# Engineering a minibinder against a MerR family regulator

The target is a MerR family transcriptional regulator from Pseudomonadota: MKIGQVSKKTDFSVQTIRYYETQNLIKSAGRTEGNFRVYDSKVIDQLEFIKHCRHLDLSLSDIKRINELRDNPNAVCEEVNELINDQVKLVKIKMKELRHLKIQLEALTDSCSNNQKVGDCGIIKSLQECDC

The starting design is a helical minibinder of 87 residues: SALAEAESAVAAVRTVPPDEKLWMAEIAVSMMEQLAASARRHGGRRDRREVRRAIRRMRRILNRFLRNQSGLQADRIRRKLRRLARQ

Predicted complex (target, then binder):
Amino acid sequence: MKIGQVSKKTDFSVQTIRYYETQNLIKSAGRTEGNFRVYDSKVIDQLEFIKHCRHLDLSLSDIKRINELRDNPNAVCEEVNELINDQVKLVKIKMKELRHLKIQLEALTDSCSNNQKVGDCGIIKSLQECDC
Amino acid sequence: SALAEAESAVAAVRTVPPDEKLWMAEIAVSMMEQLAASARRHGGRRDRREVRRAIRRMRRILNRFLRNQSGLQADRIRRKLRRLARQ
Repeated sequence: MKIGQVSKKTDFSVQTIRYYETQNLIKSAGRTEGNFRVYDSKVIDQLEFIKHCRHLDLSLSDIKRINELRDNPNAVCEEVNELINDQVKLVKIKMKELRHLKIQLEALTDSCSNNQKVGDCGIIKSLQECDC
Repeated sequence: SALAEAESAVAAVRTVPPDEKLWMAEIAVSMMEQLAASARRHGGRRDRREVRRAIRRMRRILNRFLRNQSGLQADRIRRKLRRLARQ
């Protein structure tokens, strides 16, 4: 497969696929007689794996580290578990921040109706008084 | 060259689809970190100065892009850019 076919199959842009190769996250299978890179089904699997890691908001360095561990089948899962547990901790912190924001926004919506004019709106008054 | 490749990756942030822009920025910062590390290990005085100036230009571009970005990935990239500024 050429890079355009890989792009269509995986929904990654050609630019992104090229840069993932420069970072050794994927490898081409070889080159054509015209010197175009050729990719096999292994690269599709590698890109789909990266896509799943992206959905978990794992960093580029985390993805590289997991790839290194995958290449060593005798490696222990402790490092992978630690990487994932660290990511869970970060997500929990963000969830607490979002929960707090949700409560603040809910309190504001209780202070104003859709029929009020902006001059009388409790939301506008609260934003003017915000101690952020 | 590694410098030209890093600059190309930074420029690509503008041209890739919206859902890829933060990931391209993270790739670009990784390339900048590699460039800085190589220059410190193997570069002469002229090379280190050139790399430092290029990193300042690239940092400025990426910080402008990140100004309105939020989330764990954006925060991660900002931290890496701050570390590069101290080198």

The site takes in three stretches of the target. The first runs from a loop bearing Phe12 and Ser13 into a helix bearing Gln15, Thr16, Tyr19, Tyr20 and Gln23. The second extends from Arg54 to Ser61, with Asp57, Leu58 and Ser59 in a loop. The third is a helical patch around Leu90 and Lys94.

In the starting design, binder helix 1 lies against target Gln15 and Tyr19, helix 2 spans the first two stretches, and helix 4 reaches target Asp57, Ser59 and Leu90. All structures and binding outcomes described here are computed, and none has been measured in a laboratory. Each mutant is built on the running best and compared with it.

## 1. E26T

The E26T mutant comes out behind the starting design in the prediction. Binder Glu26, in helix 2, rests against target Leu60 and hydrogen-bonds to its backbone. Threonine may be too short to do the same, and its branched side chain is less suited to a helix, but the model cannot place the mutant reliably enough to show this.

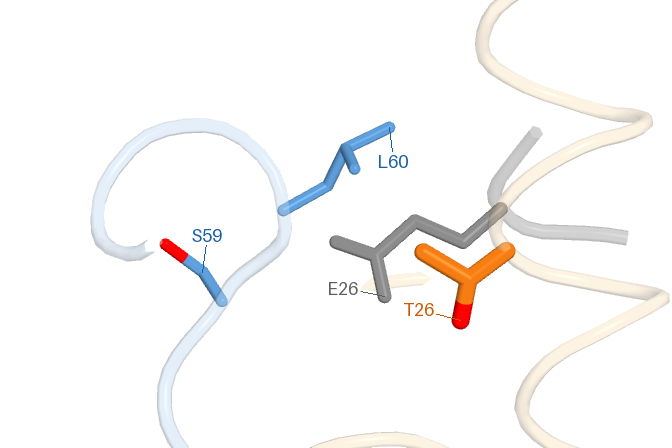
E26T near target Ser59 and Leu60, with the old side chain in gray, the new one in orange and target residues in blue. Only one of the repeated predictions is pictured each time, with dashes for its possible hydrogen bonds; a bond that most other predictions lack is treated as absent in the text.

## 2. P17T

With P17T, the design is far less likely to bind, by the model. Binder Pro17 sits in the loop before helix 2 and touches target Ser13. The mutant has no dependable placement on the target. Proline restricts the backbone, so replacing it may loosen a loop that helps position the neighboring helices.

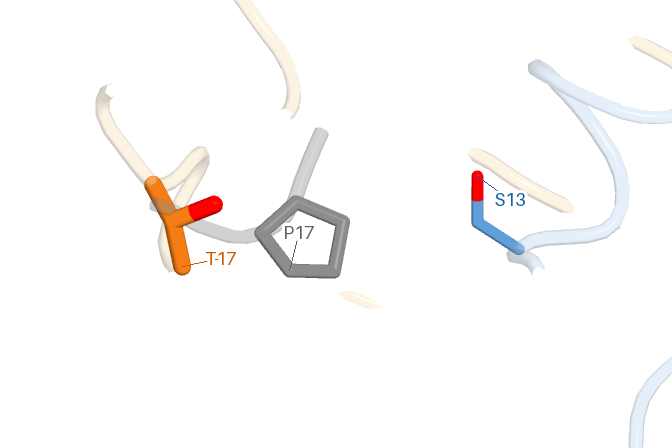
P17T beside target Ser13, with the mutant laid onto the earlier design's pose.

## 3. A12I and E26A

Together, A12I and E26A come out far behind in the prediction, and the binding arrangement is uncertain. Binder Ala12 only grazes target Gln15 and Tyr19, where isoleucine may be too bulky. Alanine at binder position 26 cannot supply glutamate's hydrogen bond to the target Leu60 backbone. Either substitution could be responsible.

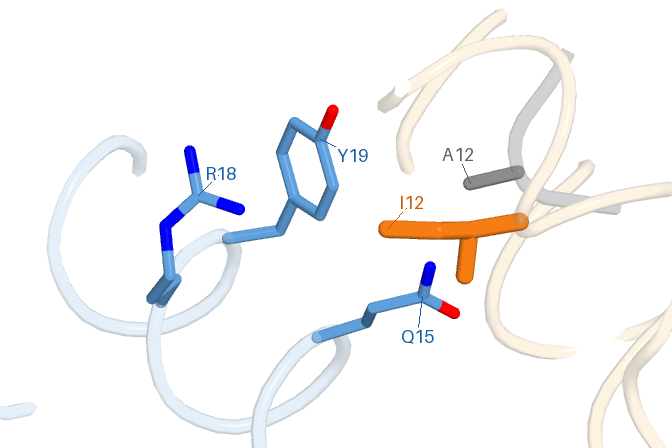
A12I overlaid on the earlier pose, near target Gln15, Arg18 and Tyr19.

## 4. E5G, V16I and S30T

The mutant carrying E5G, V16I and S30T falls far behind in the prediction. Binder Glu5 brushes target Tyr19, binder Val16 leans on target Gln15, and binder Ser30 hydrogen-bonds to target Gln23. Glycine and threonine could weaken their helices, and isoleucine could crowd the loop. Without a trustworthy structure, these remain conjectures.

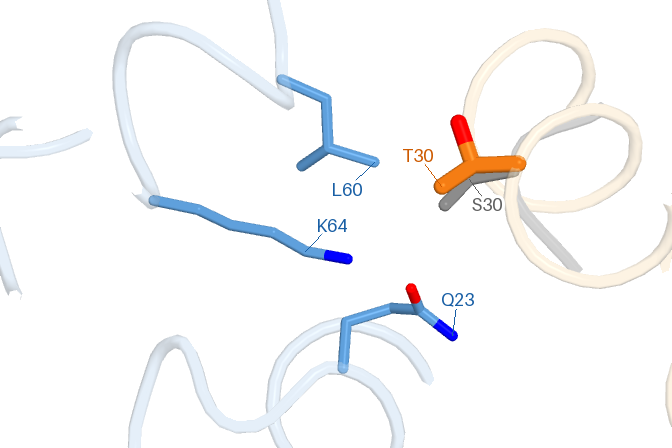
S30T superposed on the earlier pose, with target Gln23, Leu60 and Lys64.

## 5. E7Q, W23D and M24L

Combining E7Q, W23D and M24L puts the design ahead in the prediction, and it becomes the running best. Binder Trp23, in helix 2, lies against target Arg54 and Ile63. The aspartate replacing it forms a salt bridge with Arg54, hydrogen-bonds to target Tyr20 and touches target Leu60. Binder Leu24 keeps methionine's contacts with target Thr16 and Tyr19, while binder position 7 has no lasting contact in either form.

Elsewhere, binder Ile27 gains contact with target Leu60, while hydrogen bonds from binder Ser8 to target Tyr19 and from binder Glu26 to the Leu60 backbone are lost. Pairing a carboxylate with arginine is a plausible source of the gain, although the three substitutions are not tested separately.

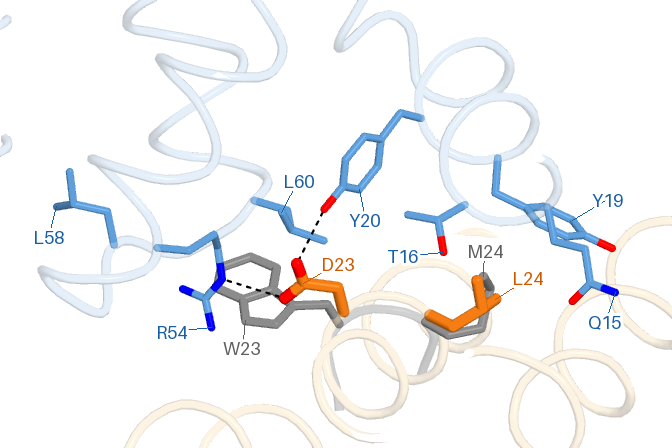
W23D and M24L among target Thr16, Tyr19, Tyr20, Arg54 and Leu60.

## 6. E20I and L24Y

By the model, E20I with L24Y makes binding far less likely, and no convincing complex emerges. Binder Glu20 contacts target Phe12 and hydrogen-bonds to target Thr16 and to both the side chain and backbone of Ser13. Isoleucine has no polar group for these bonds. Tyrosine may also be too large for the space binder Leu24 occupies beside target Thr16 and Tyr19.

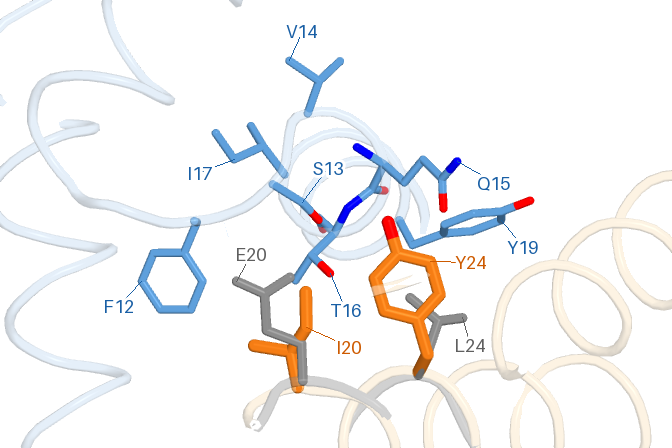
E20I and L24Y laid onto the earlier pose, near target Phe12, Ser13, Thr16 and Tyr19.

## 7. T15S and Q73N

The pair T15S and Q73N comes out ahead in the prediction and is carried forward. Both substitutions trim a polar side chain while preserving its hydrogen bond: binder Ser15 to target Gln15, and binder Asn73, in helix 4, to target Arg54. Asn73 also settles against target Asp57.

Binder Glu26 gains a salt bridge with target Arg54 and contact with Ser59, and binder Glu20 now nestles against target Ser13. The smaller side chains may permit a closer fit, but neither can take the credit alone.

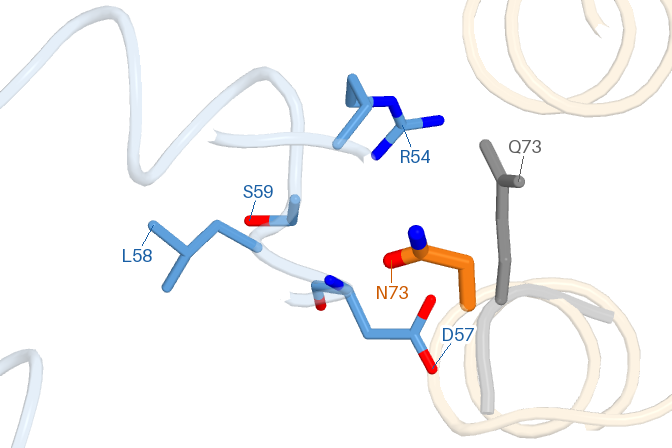
Q73N beside target Arg54, Asp57, Leu58 and Ser59.

## 8. S8D

S8D makes the design more likely to bind, by the model, and joins the running best. Binder position 8, in helix 1, has a backbone hydrogen bond to target Tyr19 before and after, so the local contacts do not explain the gain. Farther away, binder Asn73 acquires hydrogen bonds to the backbone of target Asp57 and Leu58, and binder Glu20 loses its packing against target Ser13 but still hydrogen-bonds to it. The whole binder may have shifted a little.

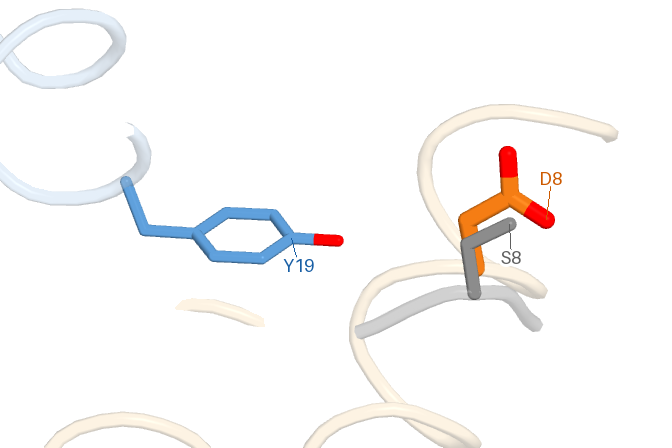
S8D next to target Tyr19.

## 9. E20A, L22I and L24M

The prediction puts the mutant with E20A, L22I and L24M far behind, with its position on the target unresolved. Alanine removes binder Glu20's hydrogen bonds to target Ser13 and Thr16. Binder Leu22 only skims target Arg54, and methionine at position 24 is accommodated in the starting design. Loss of the glutamate is therefore the likeliest cause, though it is not isolated.

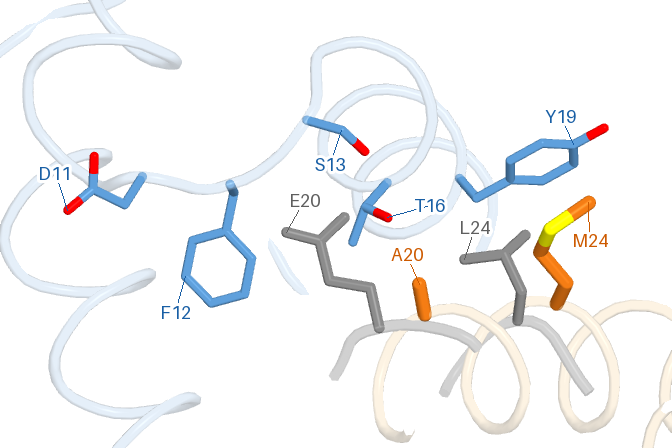
E20A and L24M overlaid on the earlier pose, with target Phe12, Ser13, Thr16 and Tyr19.

## 10. N73L

On its own, N73L comes out behind in the prediction. Binder Leu73 touches target Arg54 and Asp57 but cannot reproduce asparagine's hydrogen bonds to the backbone of Asp57 and Leu58. Binder Leu72 also loses its backbone hydrogen bond to target Asp57. Since leucine and asparagine are similar in shape, the result suggests that this target loop prefers a polar partner.

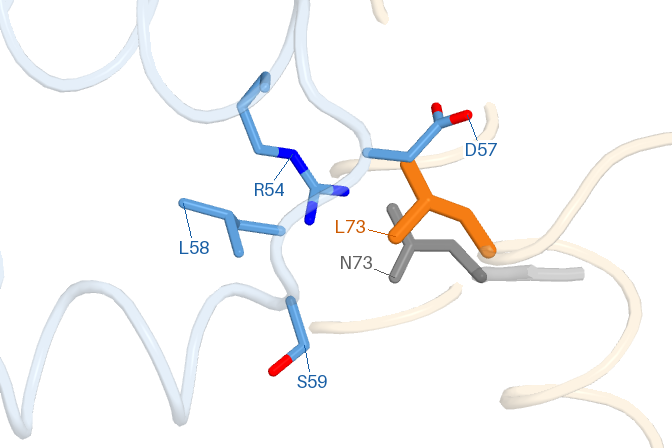
N73L with target Arg54, Asp57, Leu58 and Ser59.

## 11. S38A

The S38A mutant is far less likely to bind, by the model, which finds no reliable placement for it. Binder Ser38, in helix 2, has no persistent contact with the target, and alanine normally suits a helix. The contacts leave this result unexplained.

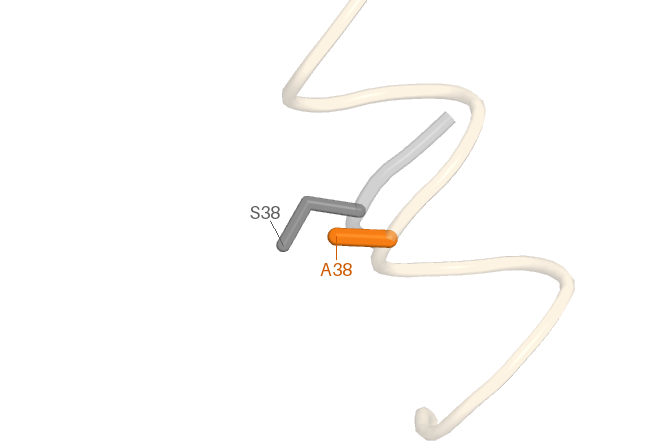
S38A laid onto the earlier pose, with no target residue close enough to draw.

## 12. D19R, A37R and K80Q

Introducing D19R, A37R and K80Q leaves the design far behind in the prediction, without a well-defined complex. None of these binder positions consistently touches the target in the running best, so no lost contact accounts for the result. All three substitutions make the binder more positive, which might disturb its fold or its approach to target Arg54.

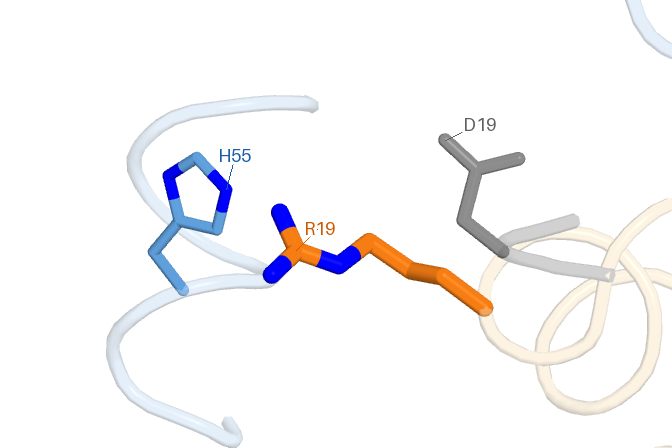
D19R superposed on the earlier pose, near target His55.

## 13. E20Q, D23E and L72D

With E20Q, D23E and L72D, the mutant comes out far behind in the prediction and cannot be positioned with confidence. Glutamine removes the charge from binder Glu20, the partner of target Ser13 and Thr16. Lengthening binder Asp23 may misalign its bonds to target Tyr20 and Arg54. Replacing binder Leu72 puts a carboxylate near target Leu90 and the like-charged Asp57. Any of these could contribute.

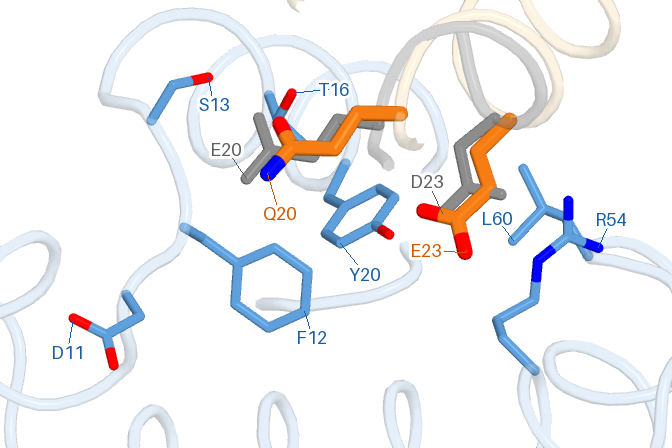
E20Q and D23E overlaid on the earlier pose, near target Ser13, Thr16, Tyr20 and Arg54.

## 14. A9L and L72H

Binding is far less likely with A9L and L72H, by the model. Binder Leu9 still touches target Tyr19, but the backbone hydrogen bonds from binder positions 8 and 9 to that tyrosine disappear. Binder His72 retains the backbone hydrogen bond to target Asp57 and the contact with Leu90, yet loses leucine's packing against Asp57 and Lys94.

Binder Pro17 and Ile27 also part from target Ser13 and Tyr20, respectively. New contacts from binder Asp23 and Asn73 apparently do not compensate. The added bulk at position 9 may displace helix 1, though its effect cannot be separated from that of the histidine.

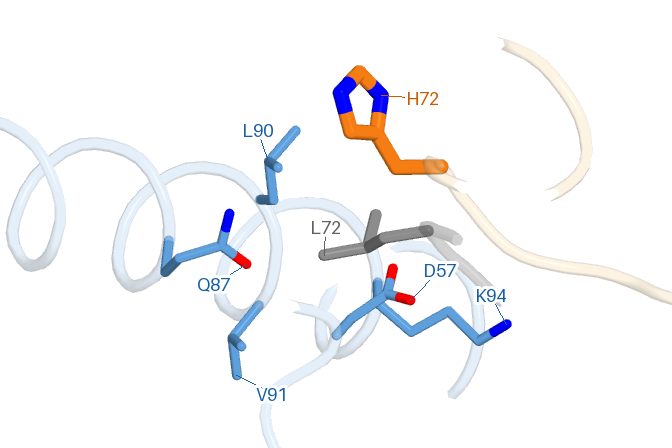
L72H among target Asp57, Gln87, Leu90, Val91 and Lys94.

## 15. L72N

L72N alone sends the design far behind in the prediction. Binder Asn72 keeps the backbone hydrogen bond to target Asp57 and still touches Leu90, and both it and binder Asn73 add hydrogen bonds to Asp57. However, leucine's packing against target Asp57 and Lys94 is gone. Nonpolar bulk appears to be worth more here than extra hydrogen bonds, which must compete with water.

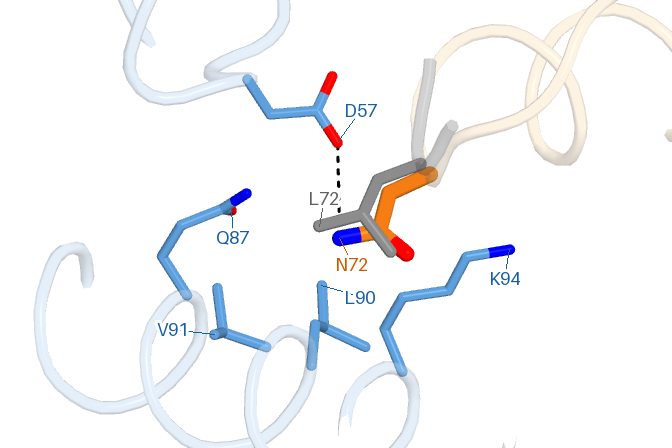
L72N beside target Asp57, Gln87, Leu90, Val91 and Lys94.

## 16. E20Y, D23W and M31I

The combination of E20Y, D23W and M31I is far less likely to bind, by the model, and yields no credible complex. Tyrosine probably cannot reproduce binder Glu20's bonds to target Ser13 and Thr16. Restoring tryptophan at binder position 23 forfeits the salt bridge with target Arg54, and isoleucine may fit target Tyr19 less well than binder Met31 does. Their separate effects are unknown.

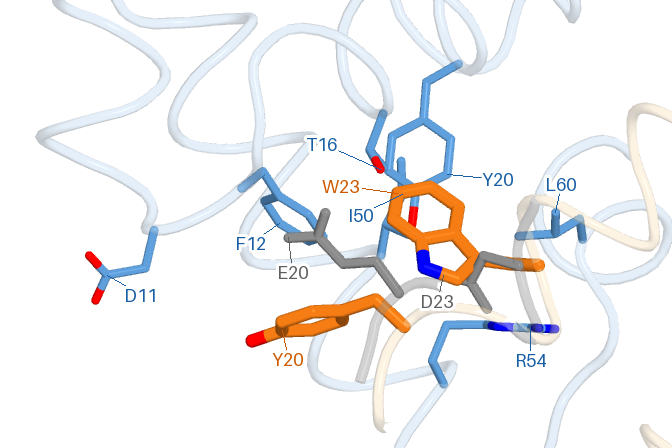
E20Y and D23W laid onto the earlier pose, near target Phe12, Thr16, Tyr20 and Arg54.

## The final design and what the target favors

The overall best is mutant 8, which carries E7Q, S8D, T15S, W23D, M24L and Q73N. It comes out far ahead of the starting design in the prediction, and its interface is modeled with confidence.

Its sequence is: SALAEAQDAVAAVRSVPPDEKLDLAEIAVSMMEQLAASARRHGGRRDRREVRRAIRRMRRILNRFLRNQSGLNADRIRRKLRRLARQ

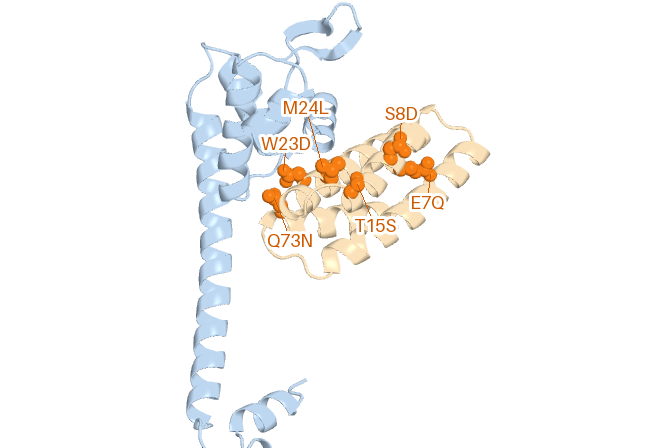
The final complex, with the target in pale blue, the binder in pale orange and side chains that differ from the start as orange spheres.

The predictions favor acidic side chains along binder helix 2: Glu20 to hydrogen-bond with target Ser13 and Thr16, Asp23 to engage target Tyr20 and Arg54, and Glu26 to reach Arg54 and the target Leu60 backbone. Beside them, nonpolar binder residues surround target Tyr19, with small alanines at positions 9 and 12 and the larger Leu24, Ile27 and Met31. The model also prefers aspartate to serine at binder position 8, and proline to threonine at position 17.

On binder helix 4, adjacent positions call for opposite chemistry. Position 72 favors leucine against target Asp57, Leu90 and Lys94, whereas position 73 favors a short amide that can bond to the backbone of the target loop.

Single substitutions argue against threonine at binder position 17 or 26, asparagine at 72, leucine at 73 and, for no evident reason, alanine at 38. The predictions also discourage replacing Glu20, enlarging Ala9 or Ala12, and introducing arginines at positions 19 and 37, although that evidence comes only from mutants with several substitutions.